Designing a nanobody against a Chryseobacterium sorting domain

How does a binder hold a surface where greasy and charged side chains lie side by side? Covering leucine and aromatic rings is favorable, but covering lysine or glutamate strips away water that polar partners must replace. This is the problem posed by the strands and loops of our target, a secretion system C-terminal sorting domain-containing protein from Chryseobacterium, possibly represented here by just one domain.

Target sequence: MAIDDLTWTCYSTLGVNESTKSVQLPIYPNPIKNSEYLYLNKKVNEILIYNSEGRLIKKSNLKSNSILINDLLKGMYFLKTENTTQKFIVN

Starting nanobody (VHH), 115 residues: QVQLQESGGGLVQAGGSLRLSCAASGSTSNIFSSTWYRQAPGKQREWVATMDRNGGTIYASSVEGRFTLSRDNAKNTVYLQMNSLKPEDTAVYYCNLTSFRSDYWGQGTQVTVSS

Co-folded model of the target and the binder:
Amino acid sequence: MAIDDLTWTCYSTLGVNESTKSVQLPIYPNPIKNSEYLYLNKKVNEILIYNSEGRLIKKSNLKSNSILINDLLKGMYFLKTENTTQKFIVN
Amino acid sequence: QVQLQESGGGLVQAGGSLRLSCAASGSTSNIFSSTWYRQAPGKQREWVATMDRNGGTIYASSVEGRFTLSRDNAKNTVYLQMNSLKPEDTAVYYCNLTSFRSDYWGQGTQVTVSS
Repeated sequence: MAIDDLTWTCYSTLGVNESTKSVQLPIYPNPIKNSEYLYLNKKVNEILIYNSEGRLIKKSNLKSNSILINDLLKGMYFLKTENTTQKFIVN
Repeated sequence: QVQLQESGGGLVQAGGSLRLSCAASGSTSNIFSSTWYRQAPGKQREWVATMDRNGGTIYASSVEGRFTLSRDNAKNTVYLQMNSLKPEDTAVYYCNLTSFRSDYWGQGTQVTVSS
């Protein structure tokens, strides 16, 4: 493929024009304190939370855009859904 | 970069068994979640089972007791053993590996359970 600014043919023969990174709106609040709800930007079917060592510590099965954060040690965590994985901090 | 290939799907009668494989190529040292999802036509993607970095597993209530996750670190492969299959297990099954940096998805393998 000749590479200059190929406005009509700027995409290759792959047939998919997806960016490798979709814009993700951050979960909030971040940082979060215990006894607060962590909000997502859309409803998801389930939420998985892992600690910084990669151990699964919390799961929600209800379709929701939020999850109560409670009884977690201060530190960094990962929130995983069927769509995305994001970091957050409990302090 | 990690590339995933699911395999082991197919057609099976109700009550039968299949073992799905999720083979990873590339570096997998930072994977902390090995997860299977499934999607039936016209339905939203559904979580099936997850294994964390320490090998702890949890399962959706609809499959618990019938499905078992395992892994073979030498082959960089995660397995989903599916026993006592029901027609409602019919779906495309997707393997999803998550590292501390990135999320990786396979292309899916079809499982069809006939009555």

Numbering runs sequentially along each chain, without an antibody scheme. All structures and binding effects here are computed, and only experiments could confirm them. Each step makes swaps in the working design, the best nanobody so far, and is compared with it.

1. Problem: What does S33A/S34T, which removes one hydroxyl and adds a neighboring methyl group, do to CDR1? Solution: Computed binding goes down sharply, and the model cannot place the variant reliably. Binder S33 hydrogen-bonds to target Y50 and lies against both that ring and target K80, while S34 has no lasting contact. Alanine cannot make a side-chain hydrogen bond, a plausible cause, although S34T may contribute. The starting design stays.

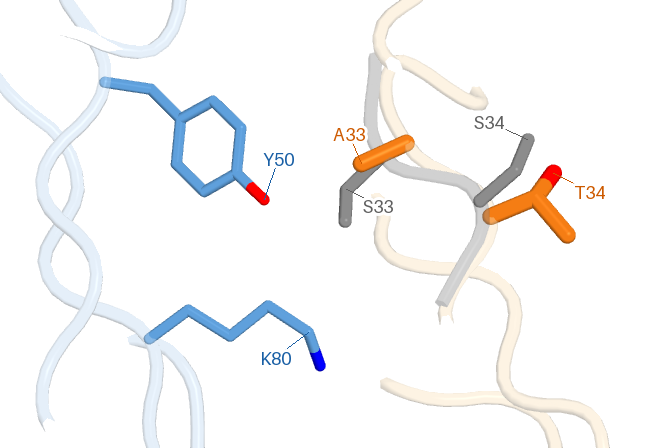
S33A/S34T near target Y50 and K80, with old side chains gray, new ones orange and target residues blue. Each close-up shows one of several predicted models, with close polar atoms joined by dashes; only those that persist from model to model count as bonds in the text.

2. Problem: How does CDR2 respond to N54G/I58K? Solution: The result is a better predicted binder, and both swaps are kept. Position 54 only grazes target R55, before and after. I58 rests against target L56 and K59; the new lysine retains just L56, which its hydrocarbon stem can cover. Elsewhere, binder Y37 gains contact with target K80 and a hydrogen bond to the T81 backbone, while binder S33 and T98 lose their packing against K80. Neither swap can be credited separately.

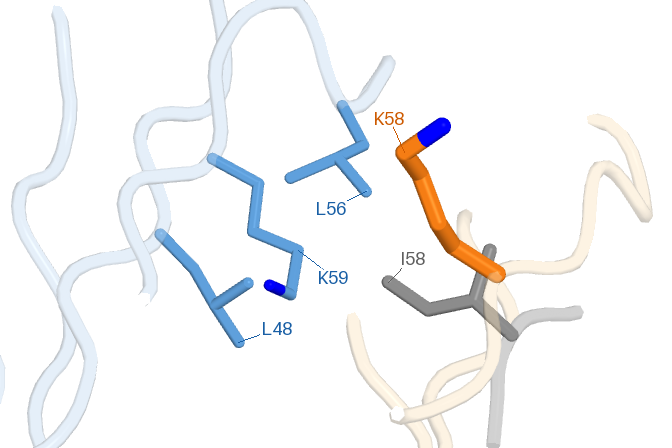
I58K with target L48, L56 and K59.

3. Problem: What follows from T98K, a long, positive side chain in CDR3? Solution: A large predicted loss follows, with no dependable model of the complex, so threonine stays. Binder T98 hydrogen-bonds to target K80 and sits against T85. Lysine cannot accept that bond and would bring like charges together. Since this swap comes alone, the loss belongs to position 98.

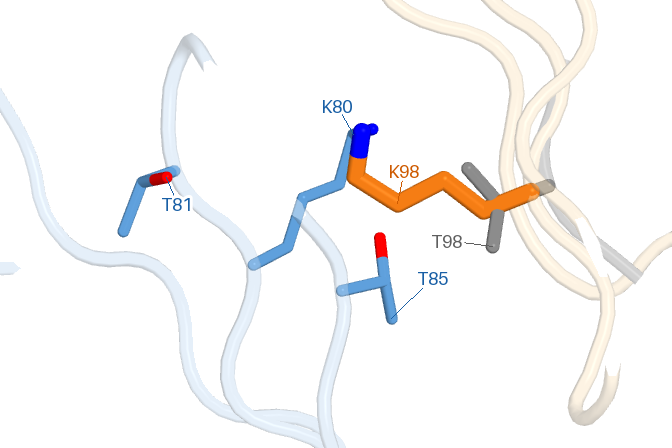
T98K with target K80, T81 and T85.

4. Problem: What about F32L/T98D, pairing a leucine in CDR1 with an acid in CDR3? Solution: It scores far below the working design and is dropped, its binding position uncertain. Binder F32 lies against target Y50, G54 and F78, a patch that leucine may cover less well. Aspartate could complement target K80, but lacks the threonine methyl group that may suit T85. Either change could be responsible.

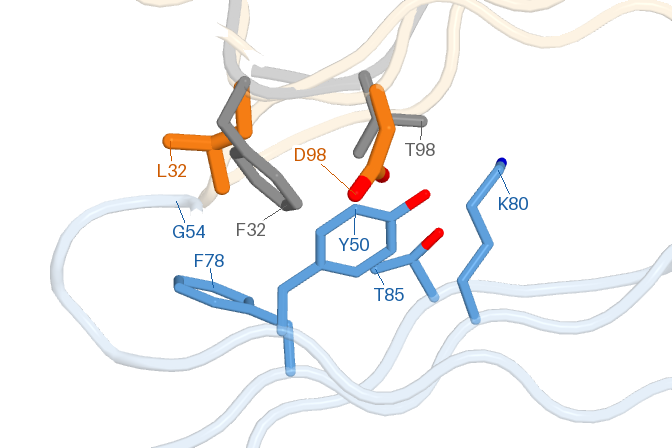
F32L/T98D with target Y50, G54, F78, K80 and T85.

5. Problem: Where does T50V/F100P, spanning CDR2 and CDR3, take the design? Solution: Computed binding goes up, and both swaps carry forward. Binder T50 touches target L48 and hydrogen-bonds to Y50; valine only brushes those residues and L56. At binder position 100, proline keeps phenylalanine's contact with target F78 but gives up G54. Binder R45 gains a salt bridge to target E82 and T98 again nestles against K80, while Y37 loses its new contacts and W47 leaves target L48. The salt bridge or a stiffer CDR3 may explain the gain, since the swapped residues themselves touch less.

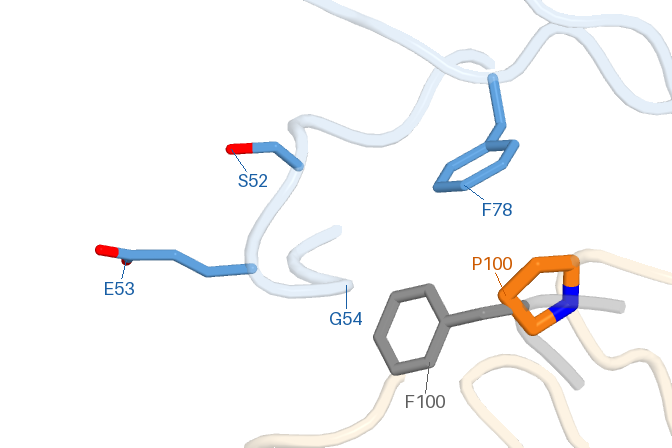
F100P with target S52, E53, G54 and F78.

6. Problem: What do the chemically modest swaps D52N/Y104F do in CDR2 and CDR3? Solution: They are predicted to weaken binding greatly, leaving no trustworthy arrangement, and are discarded. Binder D52 fits against target Y50, R55 and L56 and hydrogen-bonds to the L56 backbone. Asparagine has a similar shape but no negative charge to offer near R55. Binder Y104 has no persistent target contact, so suspicion falls on D52N, without proof.

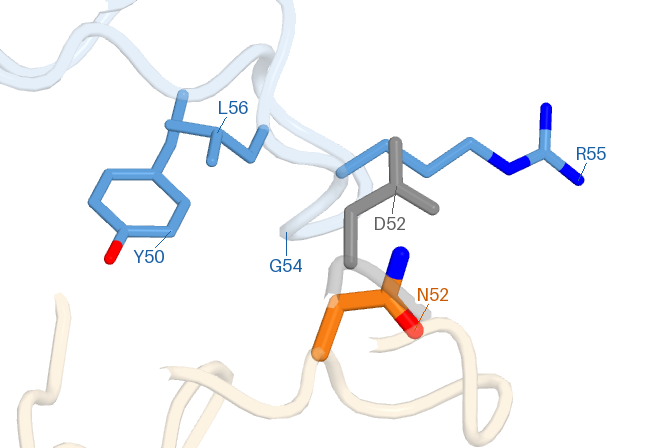
D52N with target Y50, G54, R55 and L56.

7. Problem: How do the amides of S33Q/R53N fare in CDR1 and CDR2? Solution: They make a much poorer predicted binder that cannot be positioned with confidence, so neither is kept. Glutamine may be too long to reproduce binder S33's hydrogen bond to target Y50. Binder R53 lies against target G54, and their backbones share a hydrogen bond. Asparagine could in principle keep that bond, but might alter the loop's shape.

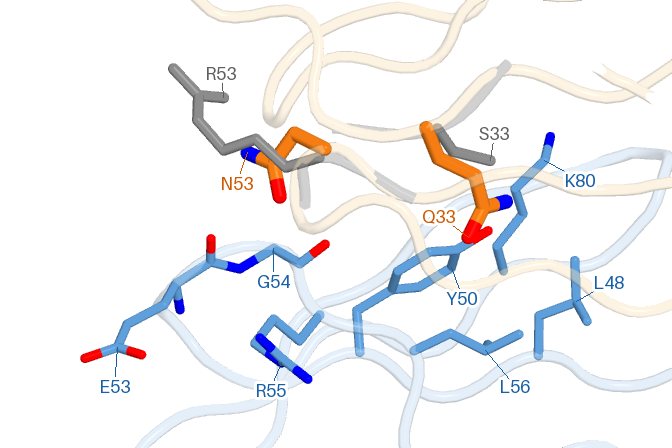
S33Q/R53N with target Y50, G54, R55 and K80.

8. Problem: What happens when S102T/D103I puts two branched side chains into CDR3? Solution: Predicted binding is about unchanged, and the working design stays. Binder D103 forms a salt bridge with target K80; isoleucine instead lies along K80, N83, T84 and T85. Binder position 102, previously without a steady contact, now skims T85. The nanobody shifts, and Y37 gains a hydrogen bond to target K80 as T98 loses one. Broader packing seems to offset the missing charge pair.

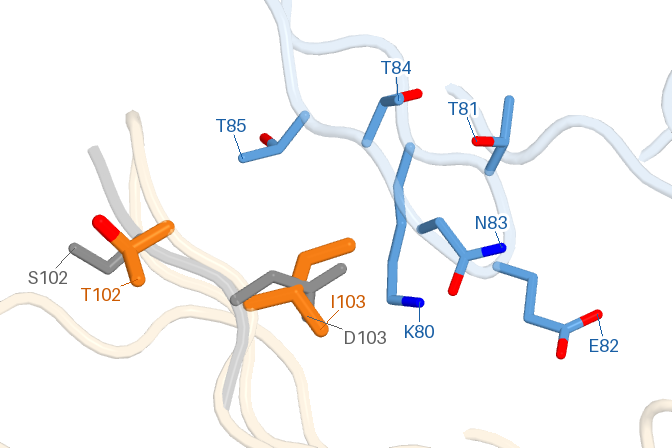
S102T/D103I with target K80, N83, T84 and T85.

9. Problem: How does F32L/R101S, with changes in CDR1 and CDR3, compare? Solution: Computed binding falls a long way, and the pair is set aside. The nanobody shifts, and its L32 reaches only target F78, losing the Y50 and G54 contacts of phenylalanine. Binder position 101 has no regular contact as either arginine or serine. The reduced coverage at 32 is the likelier cause, consistent with step 4.

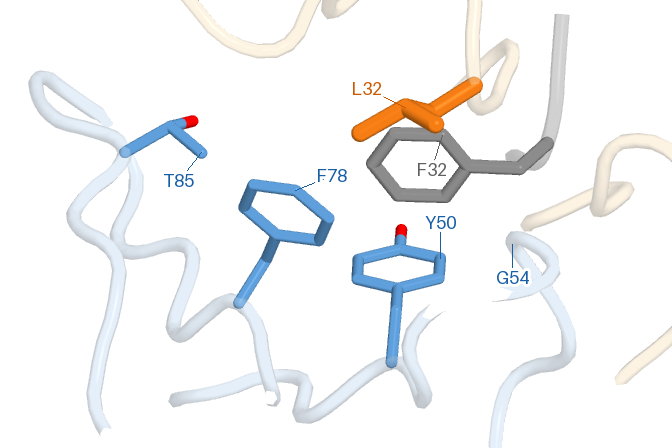
F32L with target Y50, G54, F78 and T85.

10. Problem: What comes of removing a CDR3 side chain with S102G? Solution: This is a predicted gain, and the glycine joins the working design. Neither residue holds a contact with the target. The nanobody nevertheless settles differently: its D103 gains a hydrogen bond to the backbone of target T85, while its T98 loses packing against K80. Glycine allows backbone angles that serine disfavors, which may help the loop present the neighboring aspartate.

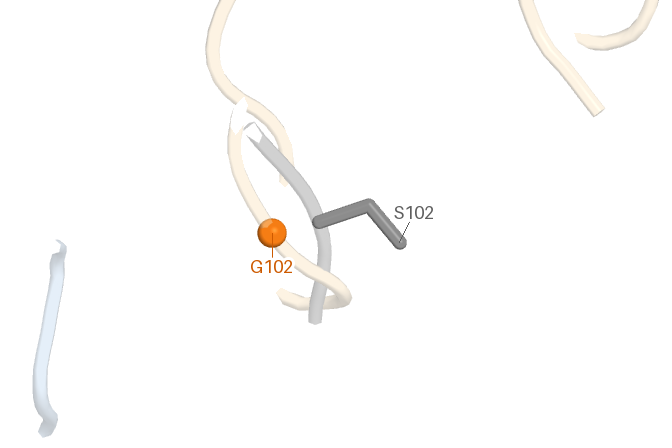
S102G, with no target residue close enough to be drawn.

11. Problem: What is the effect of making CDR2 and CDR3 less polar with D52I/T98P? Solution: The variant scores far below the working design and is rejected, with no reliable complex to inspect. Isoleucine lacks the carboxylate that binder D52 holds near target R55 and the L56 backbone. Proline lacks the hydroxyl that T98 offers target K80, and it constrains the chain. Either loss might suffice.

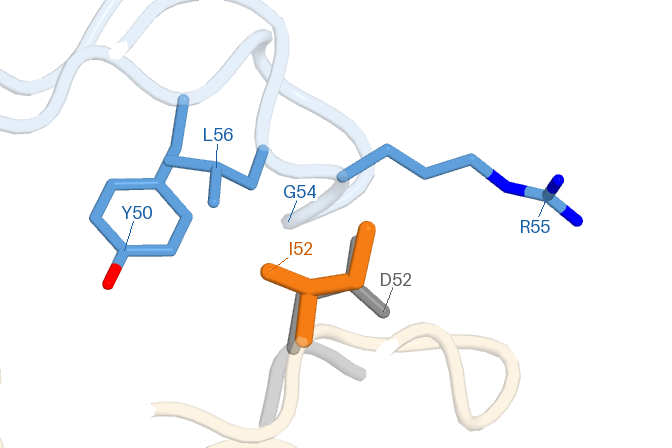
D52I with target Y50, G54, R55 and L56.

12. Problem: What does F32R do on its own in CDR1? Solution: It is predicted to weaken binding severely; the nanobody's placement becomes uncertain, and phenylalanine stays. The ring of binder F32 spans target Y50, G54 and F78. Arginine can stack with aromatics, but here it probably brings a charge that is costly to bury. This single swap shows directly that position 32 matters to the prediction.

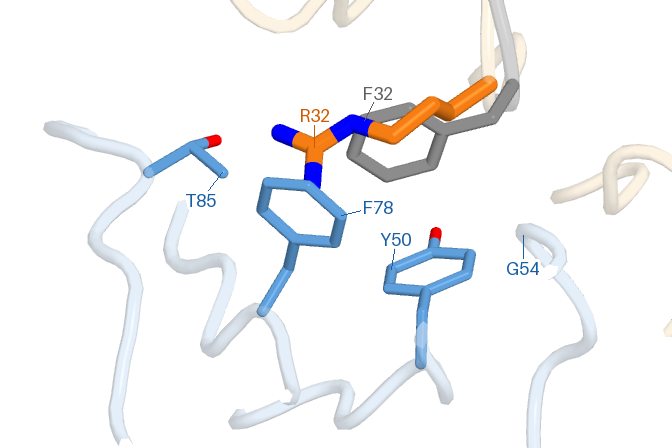
F32R with target Y50, G54, F78 and T85.

13. Problem: How about F32Y/N96G, adding a hydroxyl in CDR1 and removing an amide in CDR3? Solution: The predicted loss is large, no convincing binding mode emerges, and neither swap survives. Tyrosine preserves the ring that meets target Y50, G54 and F78, but its hydroxyl needs room and a partner. Glycine removes the side chain of binder N96, which hydrogen-bonds to target K80. The pair cannot tell us whether tyrosine alone is tolerated.

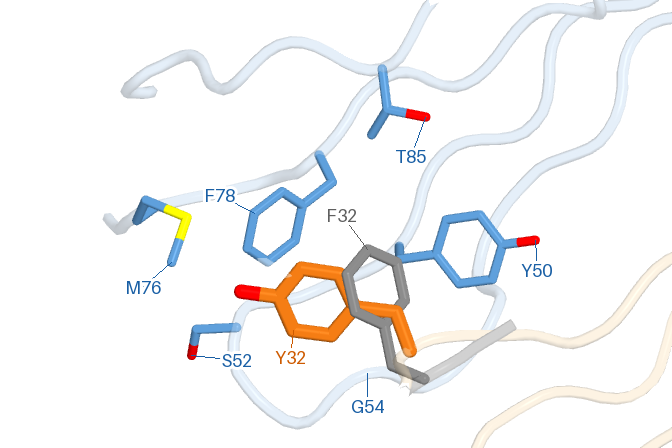
F32Y with target Y50, S52, G54, M76 and F78.

14. Problem: What does F32H/D103V offer in CDR1 and CDR3? Solution: It yields a far poorer predicted binder, with an unresolved placement, and is not retained. Histidine is smaller and more polar than the phenylalanine facing target Y50 and F78. Valine forfeits binder D103's salt bridge to target K80 and its hydrogen bonds to T85. Step 8 tolerates isoleucine at 103, which points toward F32H, although that comparison precedes the glycine at 102.

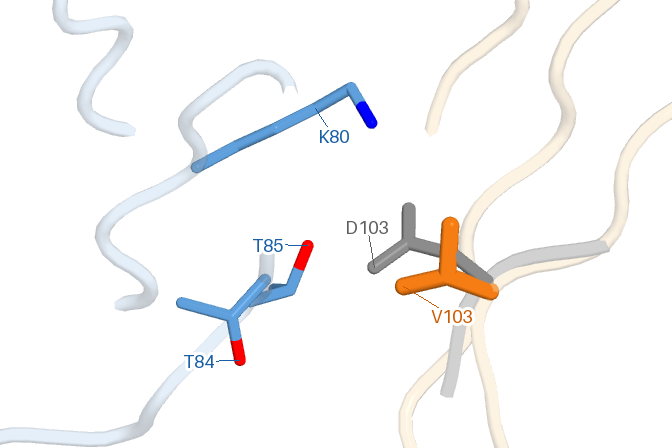
D103V with target K80, T84 and T85.

15. Problem: How do the short, branched residues of F32T/R53V perform in CDR1 and CDR2? Solution: Computed binding drops steeply, the model finds no assured fit, and the working design stands. Threonine is probably too small to span target Y50, G54 and F78. Valine might also disturb the backbone hydrogen bond from binder 53 to target G54, but the losses with other F32 variants make that explanation unnecessary.

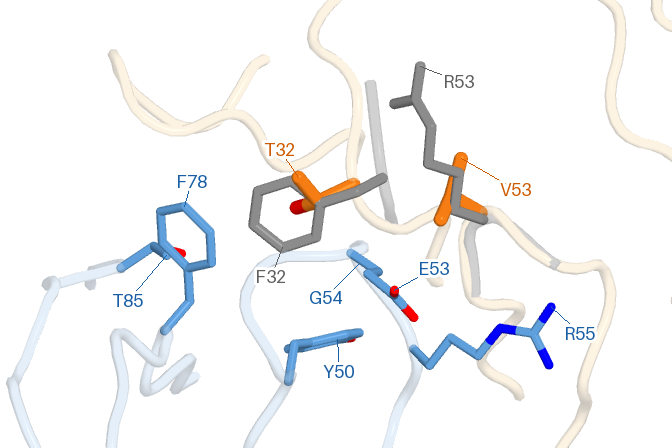
F32T/R53V with target Y50, G54, R55 and F78.

16. Problem: What results from S33R/T98S, enlarging a CDR1 residue and trimming one in CDR3? Solution: Another large predicted loss results, without a credible docking position, so both swaps are dropped. Arginine may crowd target Y50 where binder S33 makes its hydrogen bond. Serine at 98 keeps a hydroxyl for target K80 but loses a methyl group that may help against T85. Their shares cannot be separated.

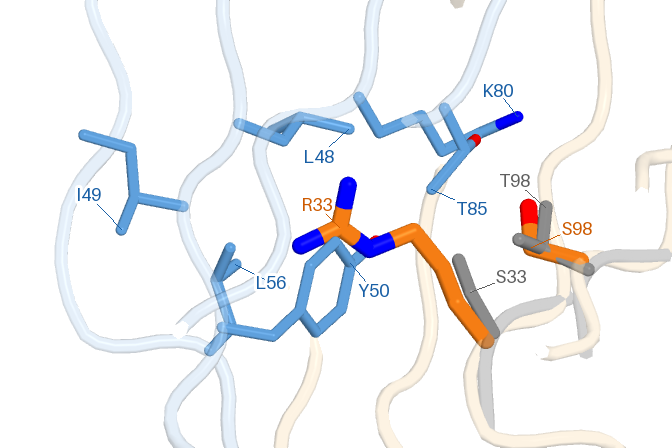
S33R/T98S with target Y50, L56, K80 and T85.

17. Problem: What happens with D52V/P100F, which changes CDR2 and restores an original CDR3 residue? Solution: It scores far below the working design, cannot be modelled securely on the target, and is discarded. Valine removes binder D52's charge and side-chain hydrogen bonding near target R55 and L56. Both proline and phenylalanine at binder 100 reach target F78 in earlier designs, so D52V is the stronger suspect, though the reversal may cost something too.

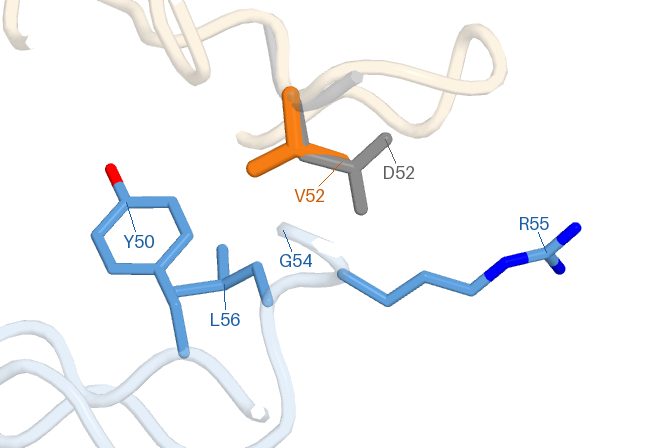
D52V with target Y50, G54, R55 and L56.

The best design overall comes from step 10 and carries T50V/N54G/I58K/F100P/S102G. It is a far better predicted binder than the start, and its interface is modelled with confidence.

Final sequence: QVQLQESGGGLVQAGGSLRLSCAASGSTSNIFSSTWYRQAPGKQREWVAVMDRGGGTKYASSVEGRFTLSRDNAKNTVYLQMNSLKPEDTAVYYCNLTSPRGDYWGQGTQVTVSS

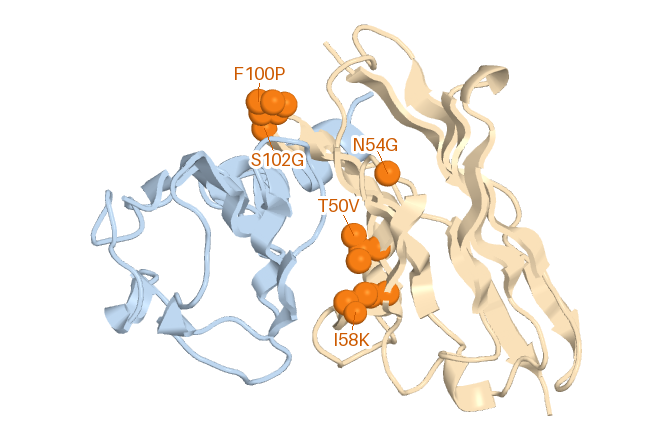
The whole final complex, with the target pale blue, the binder pale orange and side chains that differ from the start as orange spheres.

What does this target want? The predictions favor phenylalanine at binder 32, across target Y50, G54 and F78, with a small hydroxyl-bearing serine at 33 bonding to Y50. They favor aspartate at binder 52 beside target R55 and L56, next to R53's backbone bond with target G54. The evidence for 33, 52 and 53 comes only from paired swaps.

Target K80 is met by oxygen-bearing side chains: binder N96, T98 and D103, the last also bonding to target T85. Isoleucine at 103, together with S102T, brings no predicted advantage. Around this core, binder V50 meets target L48, K58 lies along L56 and again K59, and P100 meets F78, while glycine at 102 appears to help indirectly. In the framework, binder W47 rests against target E46 and K59, and Y37, R45 and W105 gather around target E82, with R45 supplying a salt bridge.

The predictions argue most directly against arginine at binder 32 and lysine at 98. More tentatively, they discourage any other replacement of F32 or T98, neutralizing D52, and enlarging S33 or removing its hydroxyl. They favor preserving these aromatic and polar contacts while adjusting the residues around them.